# Reviewing an Antibody Fv Against an Immunity Protein 35 Domain

The surface this antibody covers is formed where the two ends of the target chain come together. The first residues and first helix lie on one side, the last helix on the other, and a loop running into a strand passes between them. It is a largely greasy, aromatic patch with polar groups and exposed backbone around it. The target is an Immunity protein 35 domain-containing protein from Chitinophagaceae, and the sequence may be only one domain of it.

Structures and outcomes here are both computed: they give a prediction model's opinion of the interface, and nothing has been measured in a lab.

Target sequence: MLNFEQAKVIALSKLKEIENEAKIRLAFFENDTLSFDYGWVFFYQSEEFVKTGDTQNMIGGNAPILIDKYDGNIYLTGTRKDIKEYVKIYSEFKKTWLS

Starting design, heavy chain (HC) and light chain (LC): VH: QVQLQESGPGLVAPSQSLSITCTVSGFSLTSYPVNWVRQPPGKGLEWLGMIWVQGVTSYNSALKSRLSISKDNSKSQVFLKMNSLHTDDTARYYCARQNGPRLDYWGQGTTVTVSS VL: DIVLTQSPASLSASVGETVTITCRASGNAGKEFAWYQQKQGKSPQLLVYYVSKLADGVPSRFSGSGSGTQYSLKINSLQPDDFGSYYCQHIGETHTFGGGTKLEIK

Modelled complex:
């Protein structure tokens, strides 16, 4: 299984891709990373918001990044539902896929 | 149908490098990690390492300094390189697909003999 | 890294017998635990994963069990085709195989 440091490397690489496309500096909320049975969810926002908390720097469309620990795959979740719902949906899919 | 096939040099001299290619079909290297396992003649299985779908690698800690695993997704190929060969590296080398916590499909293996 | 101690290293049994192969882990191996069969001159084949789940096409006379540091593979009513070598595996951050068990006809 993938370890957390390897998952963070993958998530950071994905964040840099998003940063380059959006042309906005981005950063993880490192203390907020969610661990669950099938991997990790990394939360991010604009770098300035992460540093200062100034809501004028908040961006939309910042879907949390899910890294699967069994294959290392990337799944962008969403911003329309609570993260617990995305994790639940992914876990149900993953159980079926692994079986 | 899922298939993996190893292709290697057969005979290699000590101190040289080993290169083996695993060609896969019936699945994408963007969906499944691939592992390398070897078996010396008359002995057990030894895990060498693996490559994850996103290209990160994990290695057997005792062999890490001599191993390199890479892949080309578009060619459906995974590569094993081992440097500084010893006669003890004589073995059958397998690649295997990882599906969650299991190696569900294995290649036939290729025998590599390290000898002067 | 987890070390797997597999026993016995060699086992003789007759067709129709029931045998058990054991694997002891140096630490908690959890549920990421598998068993493989290797017949002479062939590649290994997956038998059991997630401790107790049978791979496709594996007969129900094979069963896996265990938790923590103790794992077992049981083969009921041995058939001629079951003779060969068996390996346990832990799938962690690194992967570890047991030393193997050679099952021979008595």
């Amino acid at each position: 299984m993938l370890n957390f440091e390897q998952a963070k490397v993958i998530a950071l690489s994905k964040l840099k891709e998003i940063e380059n496309e959006a042309k906005i500096r981005l950063a993880f909320f490192e203390n907020d990373t969610l661990s669950f049975d099938y991997g990790w969810v990394f939360f991010y926002q604009s770098e300035e918001f992460v540093k200062t908390g100034d809501t004028q720097n908040m961006i939309g469309g910042n879907a949390p990044i899910l890294i699967d620990k069994y294959d290392g795959n990337i799944y962008l979740t969403g911003t329309r539902k609570d993260i617990k719902e995305y994790v639940k949906i992914y876990s149900e899919f993953k159980k079926t896929w692994l079986s | 149908q899922v298939q993996l096939q190893e292709s290697g040099p057969g005979l290699v001299a000590p101190s040289q490098s080993l290169s083996i290619t695993c060609t896969v079909s019936g699945f994408s290297l963007t969906s499944y990690p691939v592992n390398w396992v070897r078996q010396p003649p008359g002995k057990g299985l030894e895990w060498l390492g693996m490559i994850w779908v996103q290209g990160v690698t994990s290695y057997n800690s005792a062999l890490k300094s001599r191993l390199s695993i890479s892949k080309d997704n578009s060619k459906s190929q995974v590569f094993l390189k081992m440097n500084s060969l010893h006669t003890d590296d004589t073995a059958r080398y397998y690649c295997a697909r990882q599906n969650g916590p299991r190696l569900d499909y294995w290649g036939q293996g290729t025998t590599v003999t390290v000898s002067s | 890294d987890i070390v797997l101690t597999q026993s016995p290293a060699s086992l003789s049994a007759s067709v129709g017998e029931t045998v058990t192969i054991t694997c002891r882990a140096s630490g908690n191996a959890g549920k990421e635990f598998a068993w493989y069969q290797q017949k002479q001159g062939k590649s290994p084949q997956l038998l059991v994963y997630y401790v107790s789940k049978l791979a496709d096409g594996v007969p129900s006379r094979f069963s896996g069990s265990g938790s923590g540091t103790q794992y077992s593979l049981k083969i009921n009513s041995l058939q001629p085709d079951d003779f060969g070598s068996y390996y346990c595996q832990h799938i962690g951050e690194t992967h570890t195989f047991g030393g193997g068990t050679k099952l021979e006809i008595k």

Residues are numbered sequentially along each chain, not by an antibody scheme. In the starting model, HC Trp52 lies against target Met1, Leu2, Tyr70 and Asp71. Next to it, HC Val53 pairs backbone to backbone with target Asp71. HC Gln54 and Val56 reach target Ile10, while HC Thr57 and Ser58 hydrogen-bond to target Gln6. The third heavy-chain loop meets the target's C-terminal end, where HC Arg102 bonds to the backbone of Leu98. On the light chain, Glu32 touches target Met1 and bonds to Tyr70, Gly92 pairs with the backbone of Met1, and Glu93 sits on Asn3.

Each round is compared with the best design so far.

## HC G100Y/P101A

This double swap is a poorer predicted binder than the starting design, which stays in place. HC Gly100 only grazes target Tyr70 and Leu98. Tyr100 reaches much further, covering Tyr70, Lys94, Trp97 and Leu98 and hydrogen-bonding to Lys94. HC Ala101 still touches Tyr70, as Pro101 does. The contacts grow while the prediction falls, so they do not explain the result, and the two swaps cannot be judged separately.

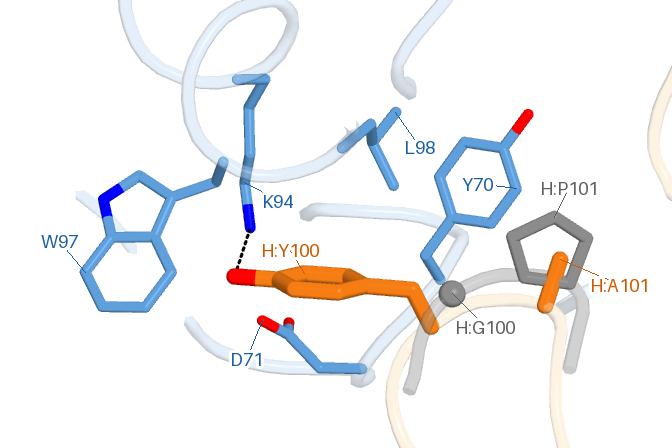
HC G100Y/P101A beside target Tyr70, Asp71, Lys94, Trp97 and Leu98, with the old side chains in gray, the new ones in orange and the target in blue. Dashes in these pictures mark polar contacts in a single prediction; the text follows the consensus of the predictions, so the two can differ.

## HC W52F

The swap is predicted to strengthen binding by a large margin, and it is carried forward. HC Phe52 touches the same target residues as Trp52 did: Met1, Leu2, Tyr70 and Asp71. The contact list therefore doesn't show where the gain comes from. One inference is that the smaller ring fits this spot more comfortably while keeping its aromatic character.

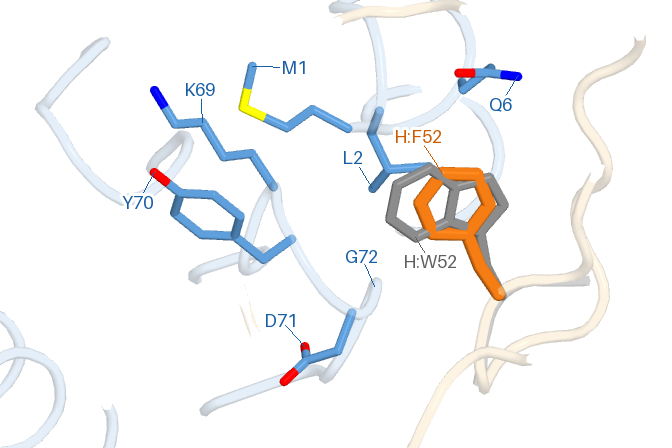
HC W52F beside target Met1, Leu2, Gln6, Lys69, Tyr70, Asp71 and Gly72.

## LC E32R

Reversing the charge here is expected to reduce affinity, so the best design so far keeps its glutamate. LC Glu32 lies against target Met1 and Tyr70 and hydrogen-bonds to Tyr70. Arg32 still rests on both residues, but the bond is gone. Losing that polar link is the likeliest reason for the drop.

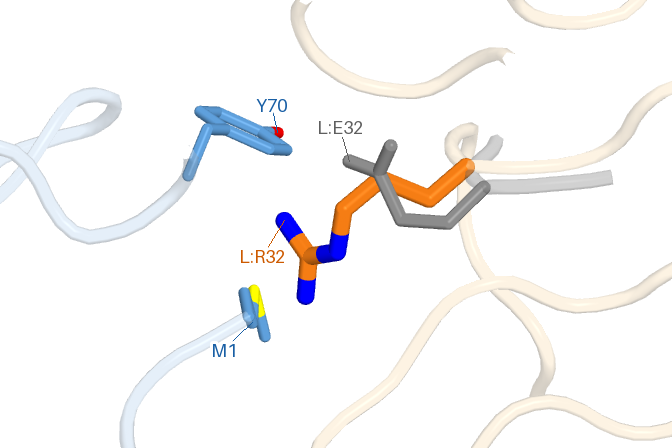
LC E32R beside target Met1 and Tyr70.

## HC S31N/P33L

Together these swaps are predicted to be very harmful, and neither is kept. HC Ser31 starts at the fringe, only brushing target Asp71, and Asn31 has no lasting contact. HC Leu33 still sits against Asp71, just as Pro33 does. Such small changes hardly account for so large a drop, and the pair leaves open which swap is responsible.

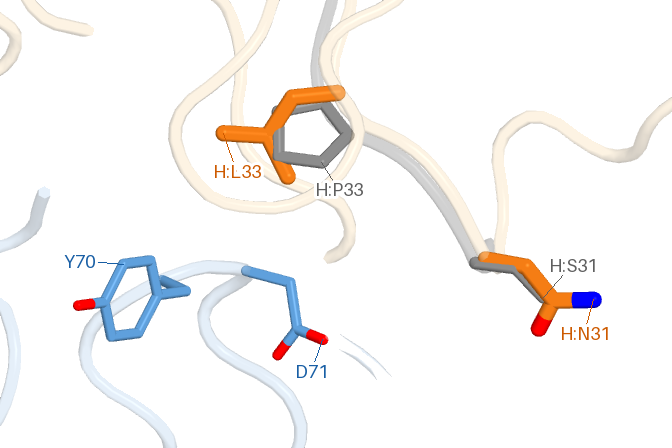
HC S31N/P33L beside target Tyr70 and Asp71.

## HC P101L

Leucine at this position scores below the best design so far, and the proline stays. HC Leu101 keeps the contact with target Tyr70. The model even adds hydrogen bonds elsewhere, from the side chain of HC Gln98 to the backbone of Tyr70 and from that of LC Tyr49 to the backbone of Ser99. Nothing in these contacts explains the loss.

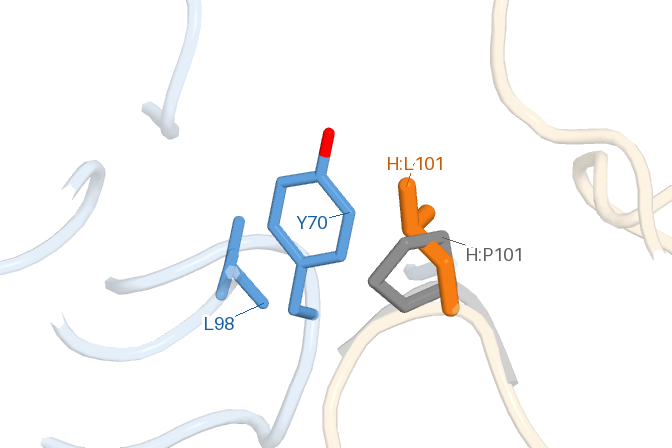
HC P101L beside target Tyr70 and Leu98.

## HC G100F

This swap is a better predicted binder than the best design so far and replaces it. HC Gly100 has no side chain and only skims target Tyr70, Trp97 and Leu98. Phe100 lies across Tyr38, Tyr70, Lys94, Trp97 and Leu98, and the likely benefit is a greasy aromatic ring on a greasy aromatic surface.

The surroundings shift too. The side chains of HC Gln98 and Arg102 now bond to the backbones of Tyr70 and Trp97, and LC Tyr50 settles on Leu98. In exchange, HC Tyr32 gives up its packing on Trp97, and HC Pro101 leaves Tyr70. The earlier tyrosine at position 100 came with a second swap and a different residue 52, so the two rings cannot be compared cleanly.

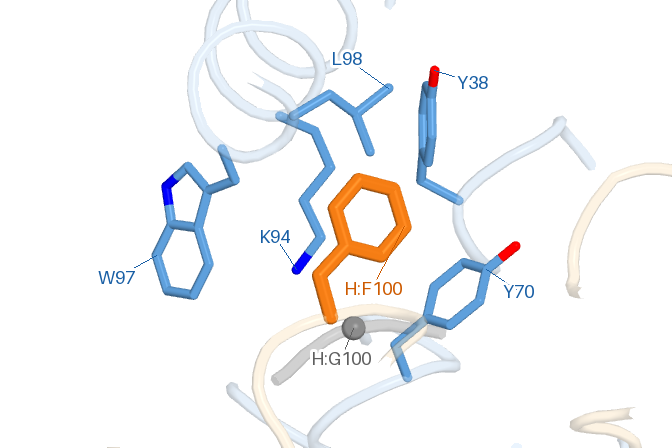
HC G100F beside target Tyr38, Tyr70, Lys94, Trp97 and Leu98.

## HC P33K/F100W

The model expects this pair to reduce affinity severely, and the best design so far is unchanged. Before the swaps, HC Pro33 sits against target Asp71, and HC Phe100 covers the aromatic patch around Tyr70 and Trp97. Afterwards the model offers no placement reliable enough to read, so the new contacts of Lys33 and Trp100 are unknown. The drop belongs to the pair, not to either swap alone.

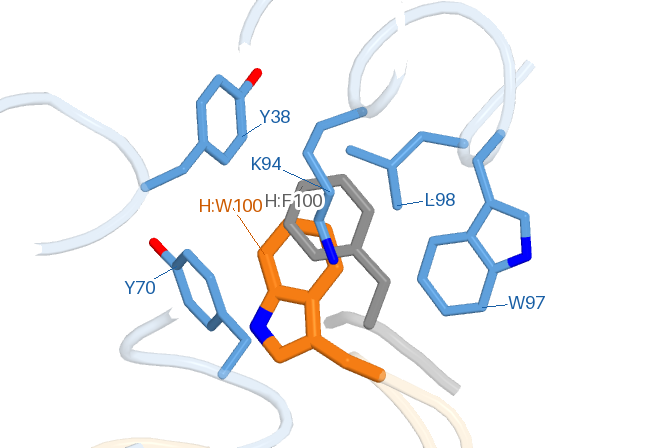
HC F100W, from the P33K/F100W pair, beside target Tyr38, Tyr70, Lys94, Trp97 and Leu98.

## HC V53Y

Tyrosine here is predicted to weaken binding greatly, so the valine remains. HC Val53 pairs its backbone with that of target Asp71 and lies along Asp71, Gly72 and Asn73. Tyr53 stays on those residues, and its side chain gains hydrogen bonds to Asn73 and to the backbones of Asn73 and Ile74. The backbone pairing with Asp71 disappears, however. LC Glu32 also loses Met1, and LC Lys53 loses Leu98. The bulky side chain probably costs more by disturbing the fit than its new bonds return.

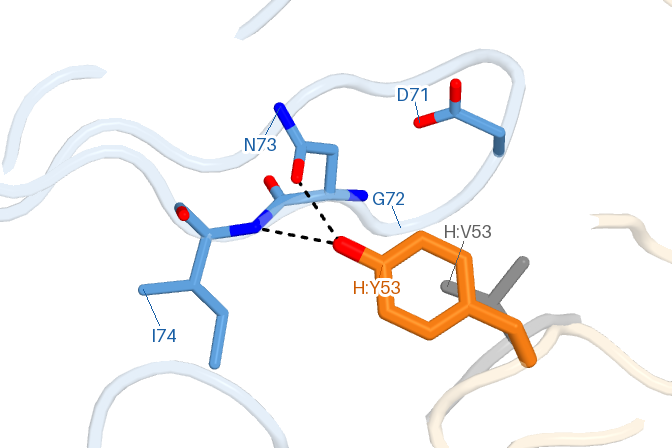
HC V53Y beside target Asp71, Gly72, Asn73 and Ile74.

## HC F52L

The best design so far keeps its phenylalanine, because leucine scores far below it. HC Phe52 rests on target Met1, Leu2, Tyr70 and Asp71. With Leu52 the model has no trustworthy placement, so its contacts can't be described. Leucine is greasy but has no ring, which suggests that an aromatic side chain matters here. That also fits the tryptophan, which is workable but poorer than phenylalanine.

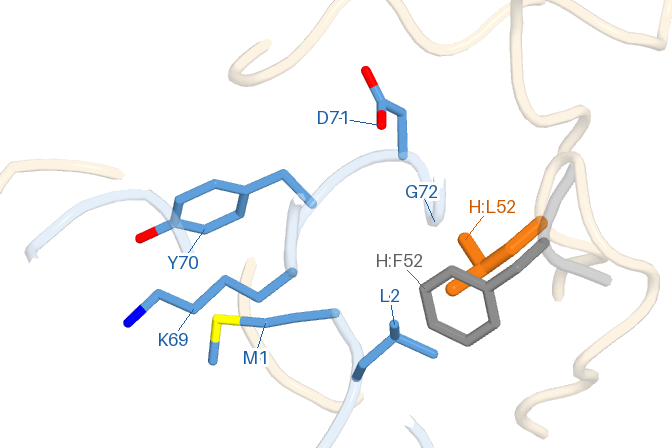
HC F52L beside target Met1, Leu2, Lys69, Tyr70, Asp71 and Gly72.

## HC Q54D/LC E93H

Made together, these swaps are predicted to be strongly harmful, and both are dropped. HC Gln54 packs against target Ile10 and Ile74, while LC Glu93 lies on Asn3. The altered complex has no dependable pose, so neither new contact can be read. A charged aspartate would be a poor match for two isoleucines, but the histidine changed in the same round, and the blame cannot be assigned.

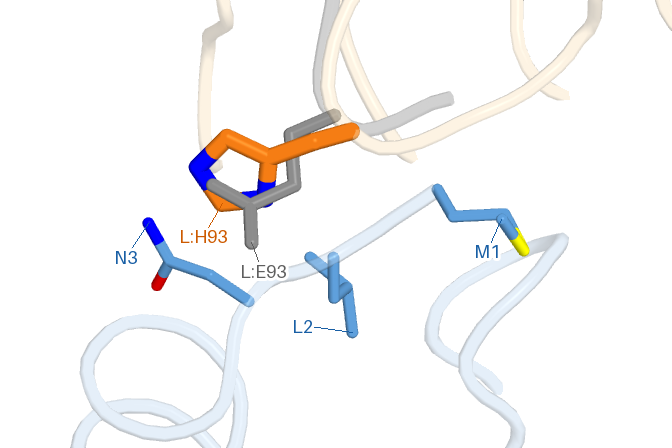
LC E93H, from the pair with HC Q54D, laid onto the earlier design's pose beside target Met1, Leu2 and Asn3.

## HC S58V

Valine is expected to reduce affinity sharply, and the serine is retained. The side chain of HC Ser58 hydrogen-bonds to target Gln6, and the backbone of neighboring HC Thr57 bonds to the same residue. Val58 only skims Gln6, and both bonds are lost. A valine side chain cannot form hydrogen bonds, which probably explains much of the fall.

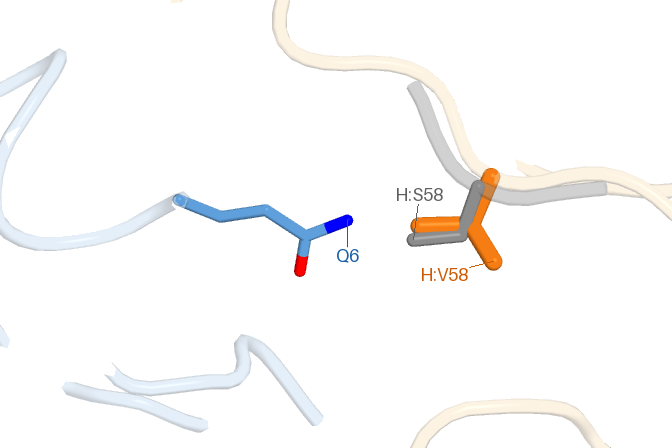
HC S58V beside target Gln6.

## HC T30A/F100W

This pair is a far poorer predicted binder than the best design so far, which stands. HC Thr30 barely meets target Asn73, and Ala30 has no lasting contact. HC Trp100 holds on to Tyr70 and Leu98 but gives up Tyr38, Lys94 and Trp97, which Phe100 covers. HC Tyr32 returns to Trp97, while LC Glu32 loses Met1. Tryptophan's extra size may suit this spot badly, though here, as before, it arrives with another swap.

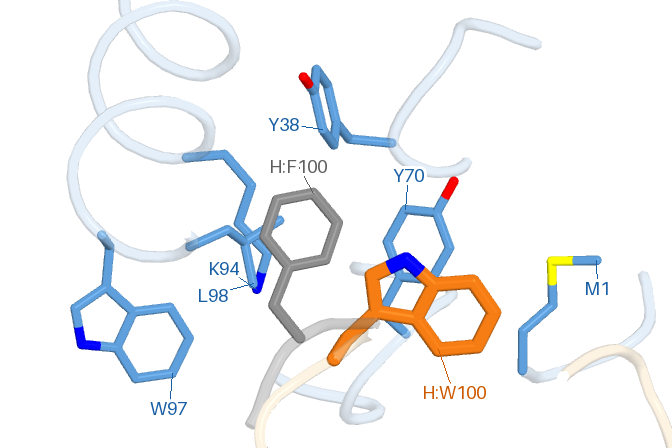
HC F100W, from the T30A/F100W pair, beside target Met1, Tyr38, Tyr70, Lys94, Trp97 and Leu98.

## HC R102K

Lysine in place of arginine is predicted to weaken binding, and the arginine stays. The side chain of HC Arg102 hydrogen-bonds to the backbone of target Trp97. Lys102 only brushes Trp97 and makes no such bond. Both side chains are positively charged, so charge alone does not seem to be enough, and the lost bond is the likelier cause.

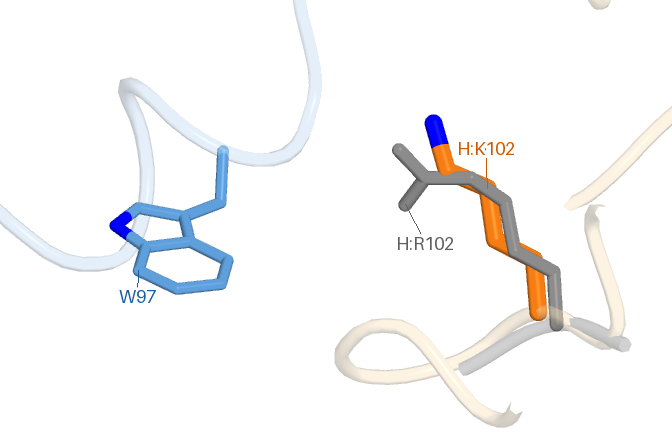
HC R102K beside target Trp97.

## LC Y49W

The larger ring scores below the best design so far and is not kept. LC Tyr49 lies on target Leu98, and its side chain bonds to the backbone there. Trp49 keeps the packing but loses the bond. Nearby, HC Arg102 loses its bond to the backbone of Trp97, and HC Pro101 moves from Leu98 to Tyr70. The missing hydrogen bonds are a reasonable explanation.

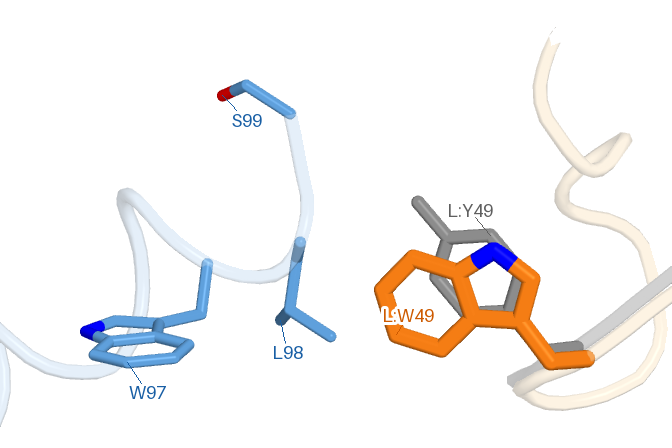
LC Y49W beside target Trp97, Leu98 and Ser99.

## LC Y50A

Cutting this side chain back is predicted to be very harmful, so the tyrosine remains. LC Tyr50 packs against target Leu98. Ala50 is too short to keep any lasting contact with the target. The lost greasy contact is the probable reason, and the size of the drop suggests that this residue matters a good deal.

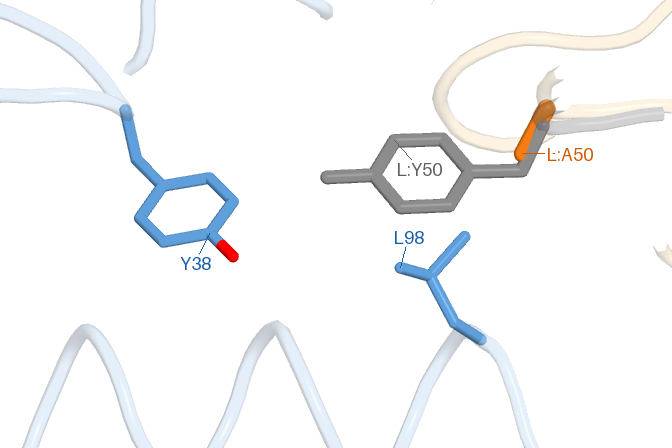
LC Y50A beside target Tyr38 and Leu98.

## HC V53T/LC K53Y

As a pair, these swaps are expected to enhance affinity, and both are carried forward. HC Thr53 keeps the backbone pairing with target Asp71 that Val53 makes. Its side chain adds hydrogen bonds to Asn73 and to the backbones of Asp71 and Asn73, although packing on Gly72 is lost. LC Tyr53 rests on Leu98, as Lys53 does. Threonine is close to valine in size but can hydrogen-bond, which may help, yet the round does not separate its share from the tyrosine's.

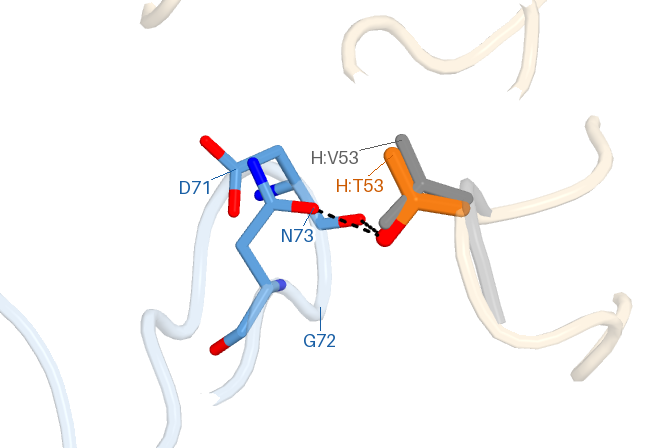
HC V53T, from the pair with LC K53Y, beside target Asp71, Gly72 and Asn73.

## HC Y32H/R102F

This combination is a poorer predicted binder, and the best design so far keeps both original residues. HC Tyr32 only grazes target Trp97, and His32 has no steady contact. HC Phe102 packs against Trp97 but cannot replace the side-chain bond that Arg102 makes to its backbone. LC Tyr49 also loses its bond to the backbone of Leu98. HC Asn99 moves onto Trp97, and HC Pro101 trades Leu98 for Tyr70. Lost hydrogen bonds plausibly outweigh the added packing, but the two swaps are not separated.

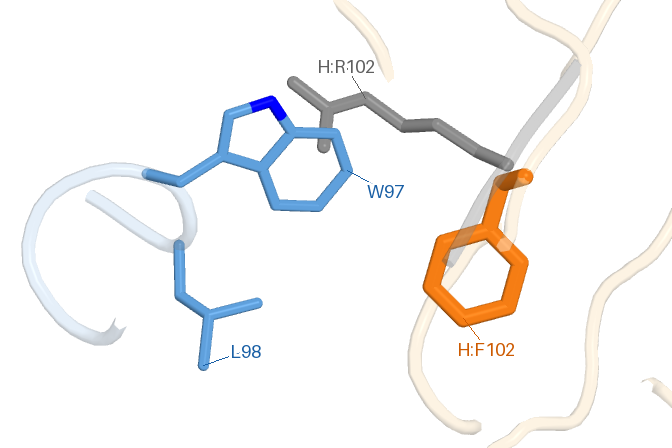
HC R102F, from the Y32H/R102F pair, beside target Trp97 and Leu98.

## HC R102Y/LC Y49D

These swaps are together predicted to weaken binding greatly, and neither is adopted. HC Arg102 and LC Tyr49 bond to the backbones of target Trp97 and Leu98, and LC Tyr49 also packs on Leu98. Neither Tyr102 nor Asp49 has a lasting target contact. The whole antibody is placed differently, so this is more than a local loss. Removing both anchors at once may be the cause, but their shares are unknown.

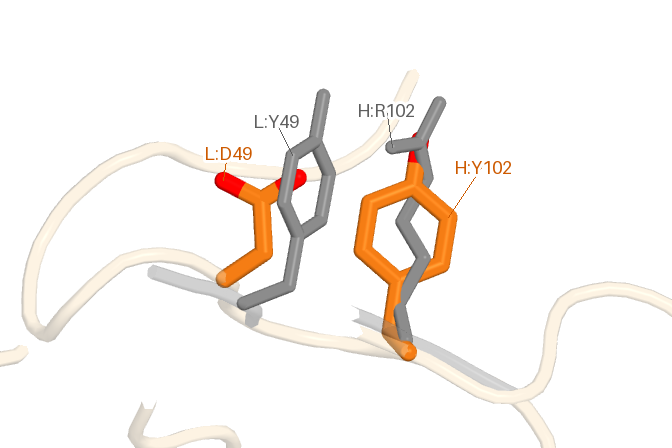
HC R102Y/LC Y49D, with the old binder laid onto the new pose and no target residue close enough to be drawn.

## The design that stands at the end

The overall best is the design carrying HC W52F, V53T and G100F with LC K53Y. It is predicted to bind far more strongly than the starting design, and the model is confident of its interface.

Final design, heavy chain and light chain: VH: QVQLQESGPGLVAPSQSLSITCTVSGFSLTSYPVNWVRQPPGKGLEWLGMIFTQGVTSYNSALKSRLSISKDNSKSQVFLKMNSLHTDDTARYYCARQNFPRLDYWGQGTTVTVSS VL: DIVLTQSPASLSASVGETVTITCRASGNAGKEFAWYQQKQGKSPQLLVYYVSYLADGVPSRFSGSGSGTQYSLKINSLQPDDFGSYYCQHIGETHTFGGGTKLEIK

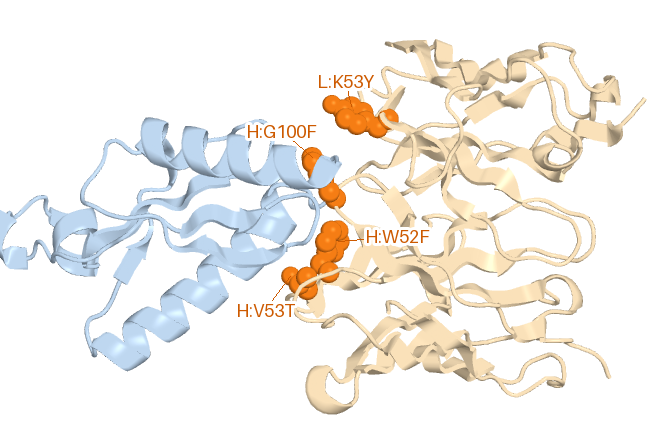
The whole final complex, with the target in pale blue, the binder in pale orange and the side chains that differ from the start as orange spheres.

## What this target wants from a binder

The predictions favor an aromatic side chain at HC 52, over target Met1, Leu2, Tyr70 and Asp71. Phenylalanine is preferred to tryptophan, and leucine does badly. At HC 100, phenylalanine on the patch around Tyr70, Trp97 and Leu98 beats glycine. Tryptophan and tyrosine there appear only in losing pairs, so the case against them is weaker.

Along the target's Asp71 to Asn73 stretch, HC 53 should stay compact and keep its backbone pairing. Valine works, threonine belongs to an improved pair, and tyrosine is harmful. HC 58 needs a polar side chain for Gln6, as serine provides and valine does not.

At the C-terminal end, the side chains of HC Arg102 and LC Tyr49 bond to target backbone, and every replacement tried scores lower, though some came in pairs. LC Tyr50 should keep its large side chain on Leu98. LC 53 can rest there as lysine or tyrosine, with tyrosine's own benefit unproven. LC Glu32 is worth keeping for its bond to Tyr70.

HC Pro101 is best left alone, although the contacts do not say why. Changes at HC 31, 33 and 54 and at LC 93 were tried only in losing pairs, so caution is advised there, not a firm rule. Above all, the predictions warn against giving up a hydrogen bond for bulk or grease, and against trusting a longer contact list by itself.